# Nanobody substitutions at the interface with a Luteitalea CdiI domain protein

The target was a CdiI immunity protein domain-containing protein from Luteitalea sp.

Target sequence: MRSRKARTQGKRRRAKPVLVAVFPELTQVLQGYLHEDFGIEHGSAHEAIAAYRADASDEERARFNREVGRFLRMVHGARISAIRRILARDFRSAWAPRSVAELRSVLFDREDESKSL

Starting nanobody, numbered sequentially like the target: QVQLQESGGGLVQSGGSLRLSCAASRNIPSFSRIGWYRQAPGNQRELVASIRENGHTYYVDSVKGRFTISRDIAENTVYLQMNSLNPEDTAVYYCKGWLFNDYWIERYWGKGTQVTVSS

All structures and binding effects were predicted by evaluating computer-generated models of the interface, and none was measured.

## CDR2 beside target Ile40 and Glu41

In simulations of the complex, the Y58F variant was predicted to bind far more favorably than the starting nanobody. Tyr58 in the binder's CDR2 had rested against target Ile40 and Glu41 and formed a hydrogen bond to the Ile40 backbone. Phenylalanine kept the packing without the hydrogen bond, while framework Leu47 lost contact with target Asp37. The ring therefore seemed to matter more than its hydroxyl, which may have cost more to strip of water than its bond repaid. This variant became the working design.

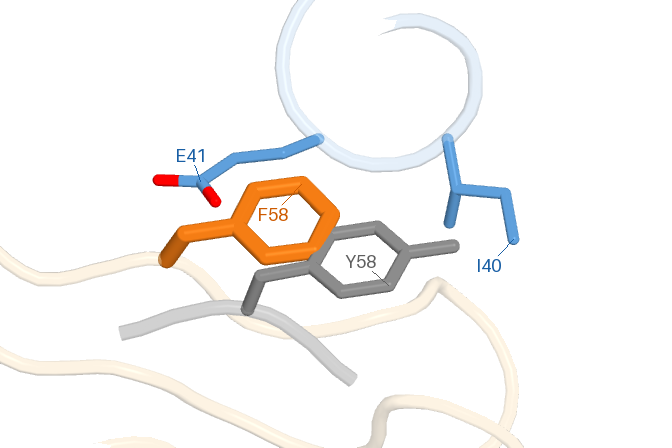
Y58F beside target Ile40 and Glu41, with the old side chain in gray, the new one in orange and target residues in blue. Each close-up shows one of several predicted models, with close polar atoms joined by dashes; the description keeps to bonds found in a majority of the models.

By the model's reckoning, the variant combining R52K, F58R and I105V was a far weaker binder than the working design. Binder Arg52 had formed a salt bridge with target Glu41, a hydrogen bond to the Gly32 backbone and a contact with Tyr33. Phe58 had covered target Ile40 and Glu41, and CDR3 Ile105 had engaged target Gln31. The variant could not be placed reliably on the target, so its contacts offered no way to divide the blame.

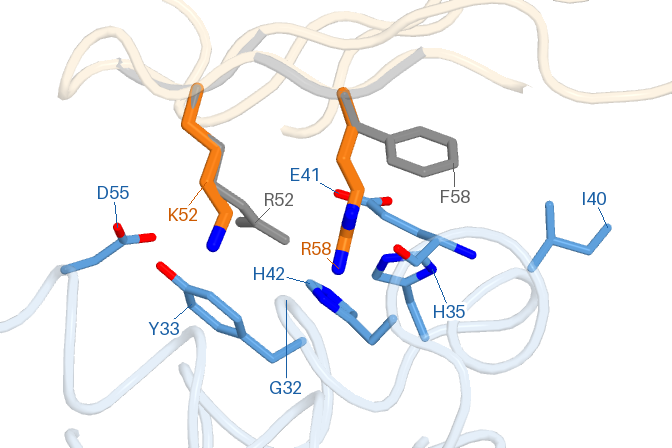
R52K and F58R overlaid on the earlier pose, near target Gly32, Tyr33, Ile40 and Glu41.

Predicted binding by the F58R variant trailed far behind that of the working design. Again no dependable binding geometry emerged, showing that this substitution alone could account for the previous result. Although arginine might in principle pair with target Glu41, a flexible, charged chain was probably a poor replacement for a flat ring against Ile40. Phe58 was retained.

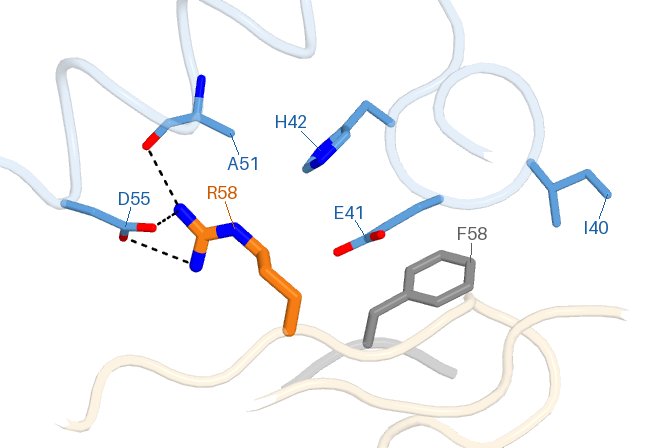
F58R with target Ile40, Glu41 and His42.

## CDR1 Arg33 and the middle of CDR3

In the modelled complex, the variant carrying R33H, Y103V and W104Q bound about as favorably as the working design and was not adopted. In CDR1, histidine gave up the salt bridge from Arg33 to target Glu41 but stayed against His35 and also met Gly32. In CDR3, Val103 kept the tyrosine's contact with target Val20 but not Ala21, and Gln104 only grazed the Val20 and Arg92 surface that tryptophan had covered. Binder Ser50 lost its hydrogen bond to target Glu41, and binder Arg107 exchanged a bond to the Gln31 backbone for packing against Glu36. The individual effects may have been small or may have offset one another.

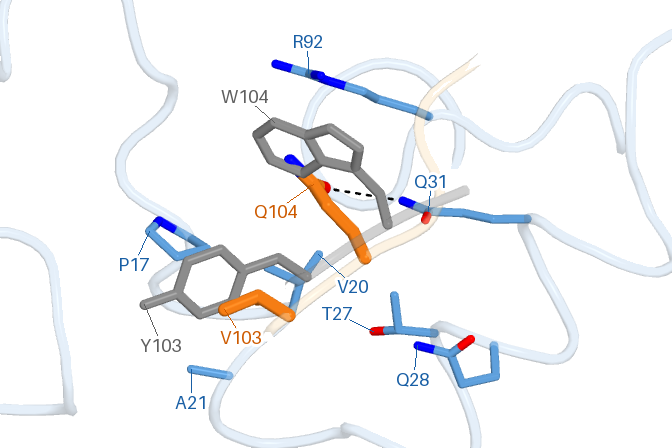
W104Q and Y103V near target Val20, Ala21, Gln31 and Arg92.

The model judged the W104Q variant about as good a binder as the working design. With this substitution alone, glutamine formed a hydrogen bond to target Arg92 in place of the tryptophan's packing against Val20 and Arg92. A large aromatic group thus appeared dispensable here, although Trp104 was kept.

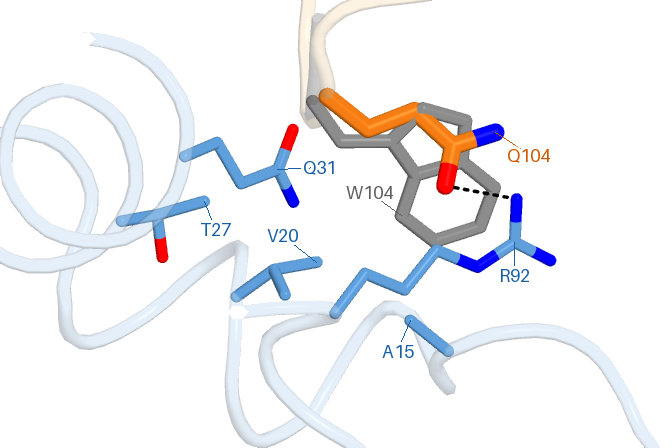
W104Q beside target Val20 and Arg92.

Computed binding by the R33P variant fell far short of that of the working design. Proline only brushed target Gly32, losing both the His35 contact and the Glu41 salt bridge. Binder Trp98 came into contact with target His35, but Arg107 lost its hydrogen bond to the target's Gln31 backbone. Proline was probably too short to fill this site, and its constrained backbone may also have disturbed CDR1.

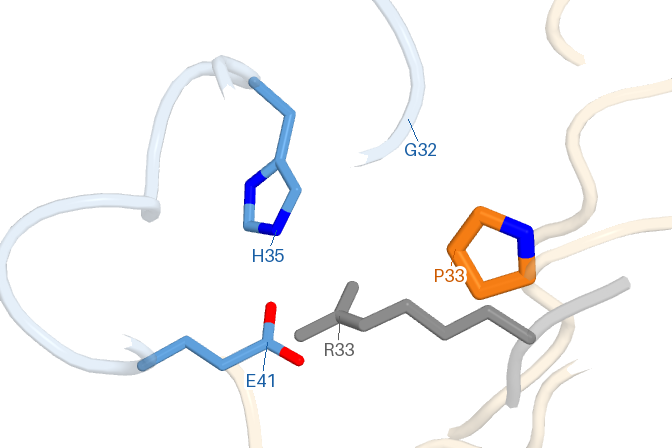
R33P near target Gly32, His35 and Glu41.

In the simulated complex, the I105L variant was predicted to bind about as favorably as the working design, which stayed unchanged. Both isomers lay against target Gln31 and bonded to it through their backbone. Because that hydrogen bond does not involve the binder's side chain, moving the branch point plausibly made little difference.

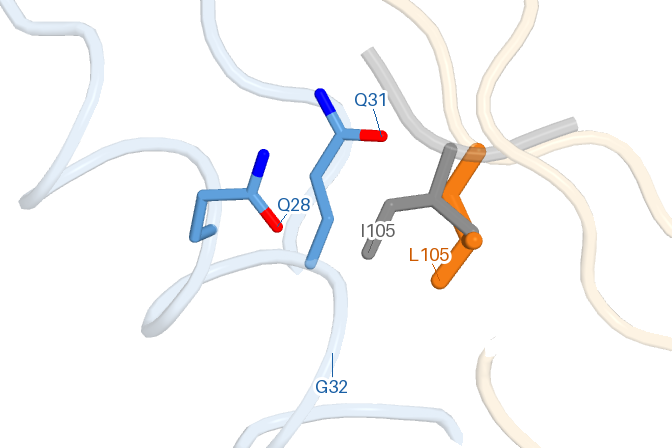
I105L with target Gln28, Gln31 and Gly32.

By the model's estimate, the R33K variant was a weaker binder than the working design. Lysine preserved the salt bridge to target Glu41 but formed a hydrogen bond to His35 where arginine had packed against it. Binder Ile105 gained contact with target Gln28, and Ser50 lost its bond to target Glu41, a loss that had been tolerated in the variant containing R33H. Positive charge alone was evidently insufficient. A flat group against His35, which arginine and histidine both offer, may have been the more useful feature.

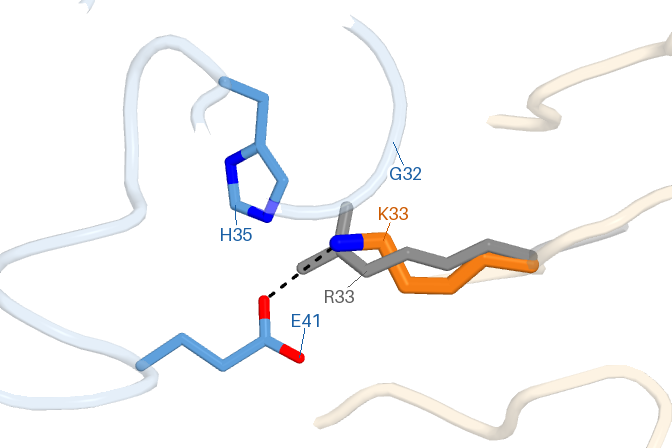
R33K beside target His35 and Glu41.

Predicted binding by the variant with R33Q, R52Q and K96T was far poorer than that of the working design. The substitutions removed the salt bridges from binder Arg33 and Arg52 to target Glu41 and from CDR3 Lys96 to target Glu36, and the model found no convincing arrangement of the complex. Loss of positive charge opposite this acidic stretch was a likely cause, but no single substitution could be held responsible.

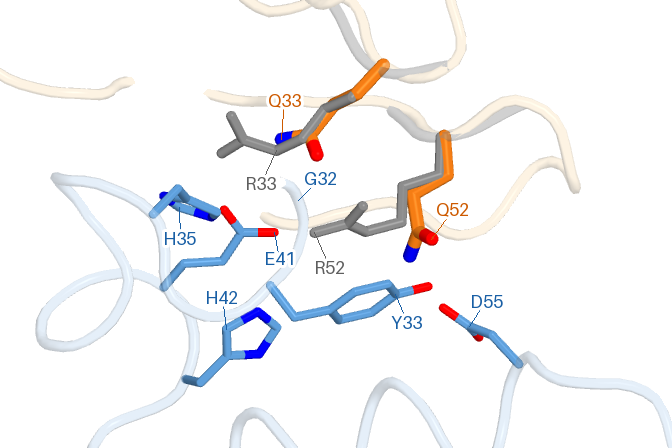
R52Q and R33Q superimposed on the earlier pose, near target Tyr33, His35 and Glu41.

## Loops around target Gly32, Asp55 and Val20

In simulations, the variant combining S32H, N54G and I105L was predicted to bind more favorably than the working design and replaced it. Binder Ser32 had made no lasting contact, whereas histidine settled against target Gly32 and formed a hydrogen bond to its backbone. Glycine at binder position 54 gave up the asparagine's bond to target Asp55, and Leu105 preserved the Gln31 contacts. Binder Arg52 left target Gly32, Tyr33 and Glu41 to pair with Asp55, while Arg33 gained a salt bridge to target Asp37 and Leu47 regained contact with it. Since I105L had been neutral alone, the gain probably arose from S32H, N54G or both.

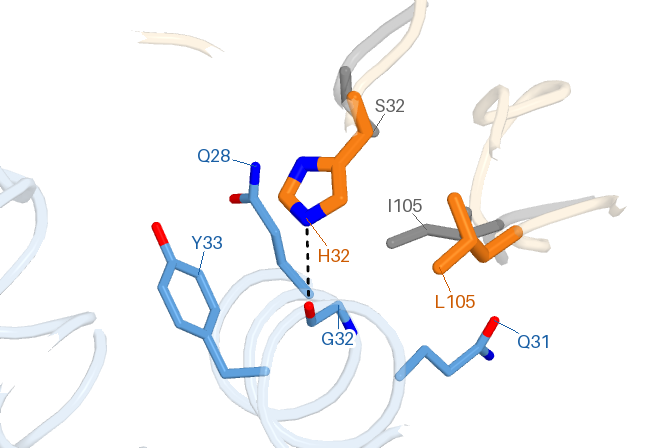
I105L and S32H near target Gln28, Gln31, Gly32 and Tyr33.

The model rated the W104Y variant about as good a binder as the new working design. Tyrosine lay against target Val20 and Arg92 just as tryptophan had, consistent with the tolerance seen for glutamine. The substitution was not carried forward.

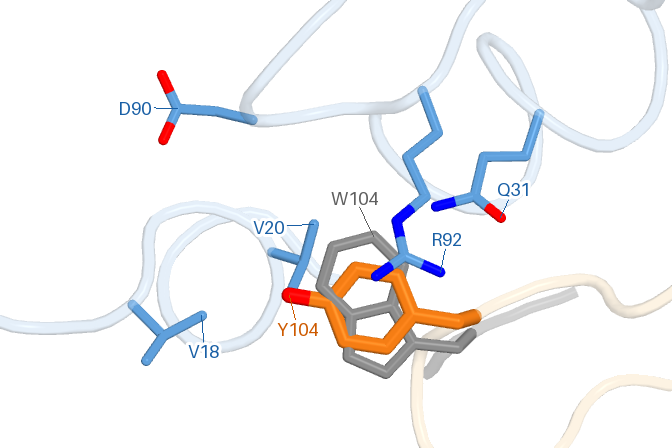
W104Y beside target Val20 and Arg92.

Computed binding by the R52Y variant resembled that of the working design. Tyrosine abandoned the salt bridge with target Asp55, instead resting against Tyr33 and His42 and forming hydrogen bonds to His35 and His42. Binder His56 also gained contact with target Ala51. The new interactions apparently balanced the lost charge pair, and Arg52 was retained.

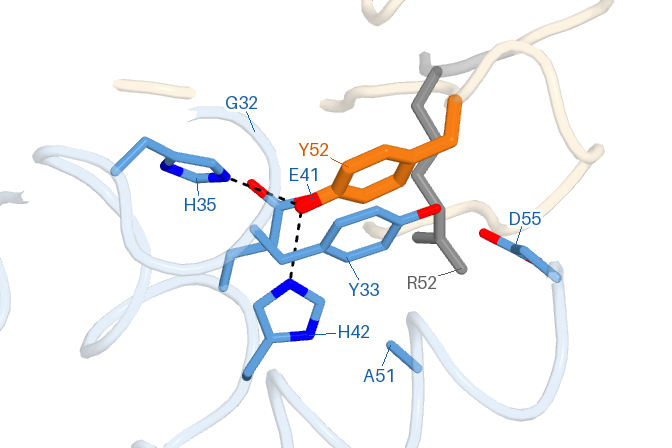
R52Y among target Tyr33, His35, His42 and Asp55.

In simulations, the variant carrying H32Y, R52Q and F58H was predicted to bind far less favorably than the working design. It altered the binder residues facing target Gly32, Asp55 and the Ile40–Glu41 pair, and no trustworthy model of its complex resulted. A more polar ring at position 58 may have been unwelcome, in keeping with the preference for phenylalanine over tyrosine and arginine, but the other substitutions could equally have contributed.

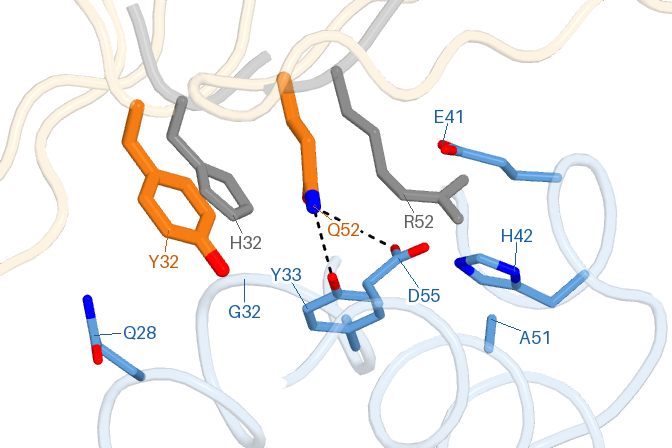
R52Q and H32Y near target Gly32, Tyr33, His42 and Asp55.

By the model's reckoning, the variant with R52Y, Y103D and E106N was a weaker binder than the working design. Binder Tyr52 again engaged target Tyr33, His35 and His42, and now Glu41 as well. Asp103 kept contact with target Val20 but lost Ala21, and neither residue at binder position 106 touched the target consistently. As R52Y had been neutral alone, placing a carboxylate against a nonpolar patch was a plausible cause, although an indirect effect of E106N could not be excluded.

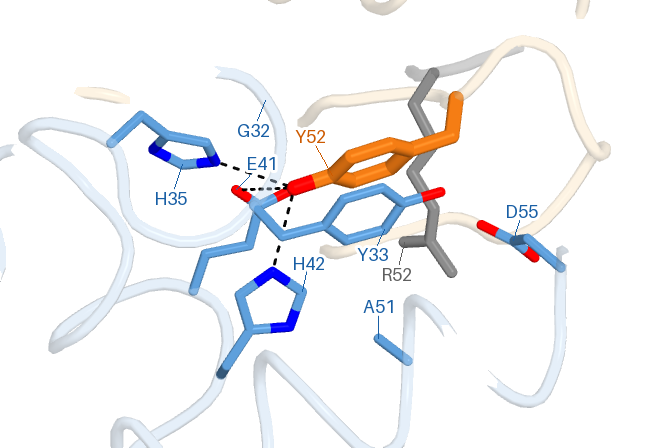
R52Y in the combined variant, with target Tyr33, His35, Glu41 and His42.

## CDR3 beside target Glu36 and Gln28

Predicted binding by the W98F variant surpassed that of the working design. Both aromatic residues rested against target Glu36, so the contacts did not explain the gain. The smaller ring may simply have fitted better beside the salt bridges that binder Lys96 and Arg107 made to that glutamate. This variant became the working design.

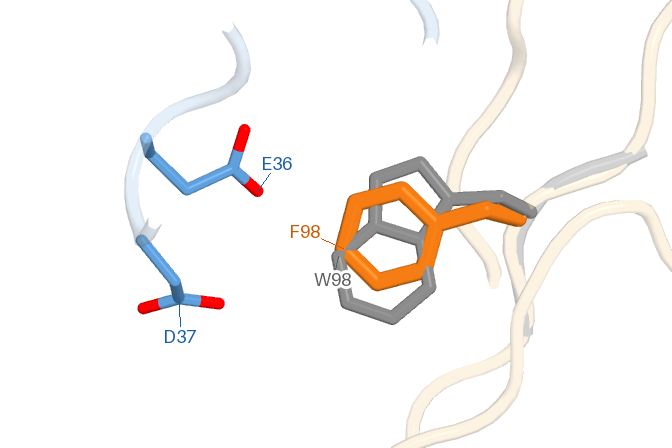
W98F beside target Glu36 and Asp37.

In simulations on this new background, the W104Y variant was again predicted to bind about as favorably as the working design. The contacts with target Val20 and Arg92 were preserved, reinforcing the view that the choice of ring mattered little here. Trp104 remained in place.

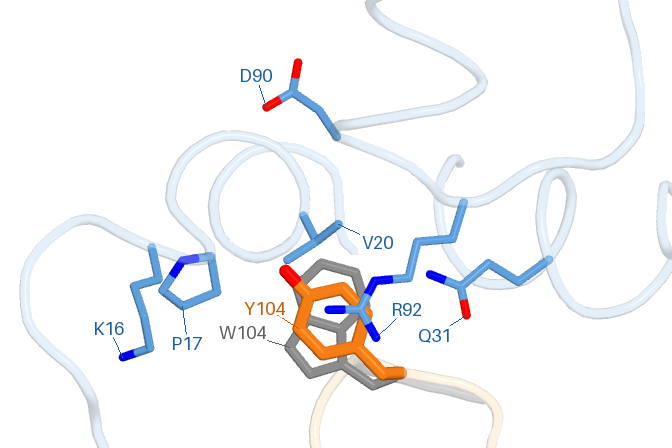
W104Y in the Phe98 background, with target Val20 and Arg92.

The model found the variant combining R33K, F98Y and F100I a far weaker binder than the working design. Binder Lys33 kept the salt bridge to target Glu41 and formed a hydrogen bond to His35, but lost the bridge to Asp37, with which Leu47 also lost contact. Tyr98 added a hydrogen bond to target Glu36, and Ile100 reached only target Gln28 where phenylalanine had also covered Gln31. R33K had been unfavorable earlier and probably contributed, while the effects of the CDR3 substitutions could not be separated.

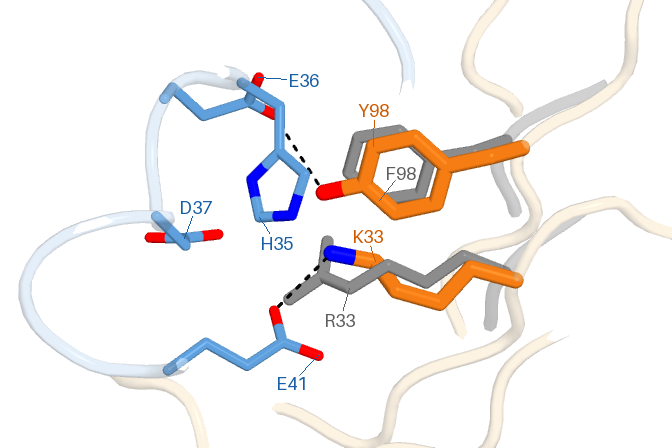
R33K and F98Y near target His35, Glu36, Asp37 and Glu41.

Computed binding by the R107Y variant lagged far behind that of the working design. Tyrosine made no persistent contact in place of the salt bridge to target Glu36, and binder Phe98 also lost its contact with that glutamate. Arg107 therefore appeared both to supply a complementary charge and to hold the neighboring part of CDR3 against the target.

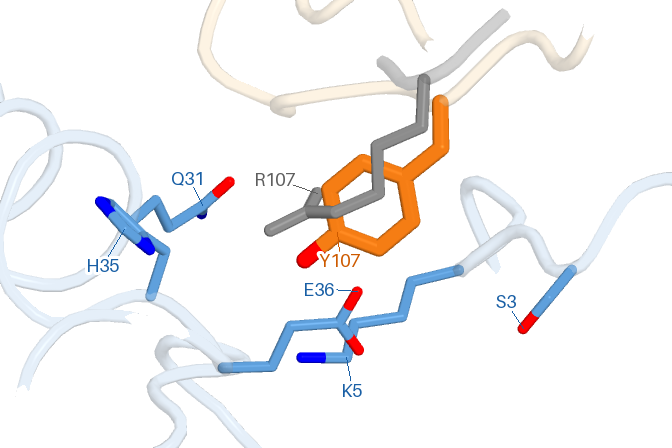
R107Y near target Gln31, His35 and Glu36.

In simulations, the variant carrying F100H, D102S and R107I was predicted to bind less favorably than the working design. Binder His100 only skimmed target Gln28, as did both the old and new residues at position 102, and Ile107 lost the Glu36 salt bridge. The nanobody shifted on the target: Phe98 moved from Glu36 to Gly32 and His35, and Arg52 met Tyr33, while Arg33 lost its bridge to Asp37 and Tyr103 its backbone bond to Gln31. The decline fitted a need for arginine at position 107, although that substitution was not isolated.

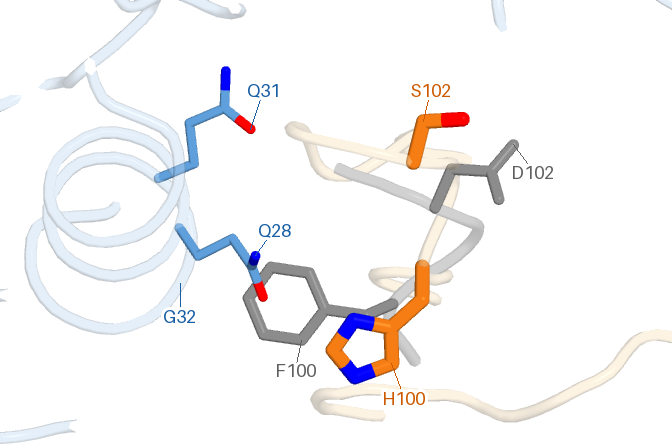
F100H and D102S near target Gln28, Gln31 and Gly32.

## The complete interface

The best design overall carried S32H, N54G, Y58F, W98F and I105L. It was predicted to bind far more favorably than the starting nanobody, and its interface was modelled with confidence.

Final sequence: QVQLQESGGGLVQSGGSLRLSCAASRNIPSFHRIGWYRQAPGNQRELVASIREGGHTFYVDSVKGRFTISRDIAENTVYLQMNSLNPEDTAVYYCKGFLFNDYWLERYWGKGTQVTVSS

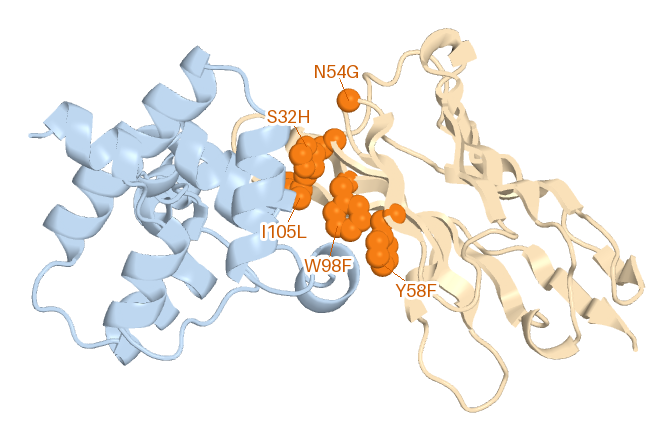
The final complex, with the target in pale blue, the binder in pale orange and side chains differing from the start as orange spheres.

The predictions favored a binder that met the target's acidic residues with well-placed basic side chains: Arg33 against His35, Asp37 and Glu41, and Arg107, accompanied by Lys96, against Glu36. Beside these, they favored phenylalanine at binder position 58, over target Ile40 and Glu41, and at position 98, against target Glu36. Histidine at binder position 32, facing target Gly32, was favored together with glycine at 54. Phe100 and Tyr103 covered the target helix around Gln28, Gln31, Val20 and Ala21, although neither was tested alone.

There was more freedom at binder position 52 (arginine or tyrosine), 104 (tryptophan, tyrosine or glutamine) and 105 (isoleucine or leucine). The predictions argued against arginine at 58, proline or lysine at 33, uncharged replacements for Arg107 and removing several positive charges together. With less certainty, they also disfavored an acidic residue at 103.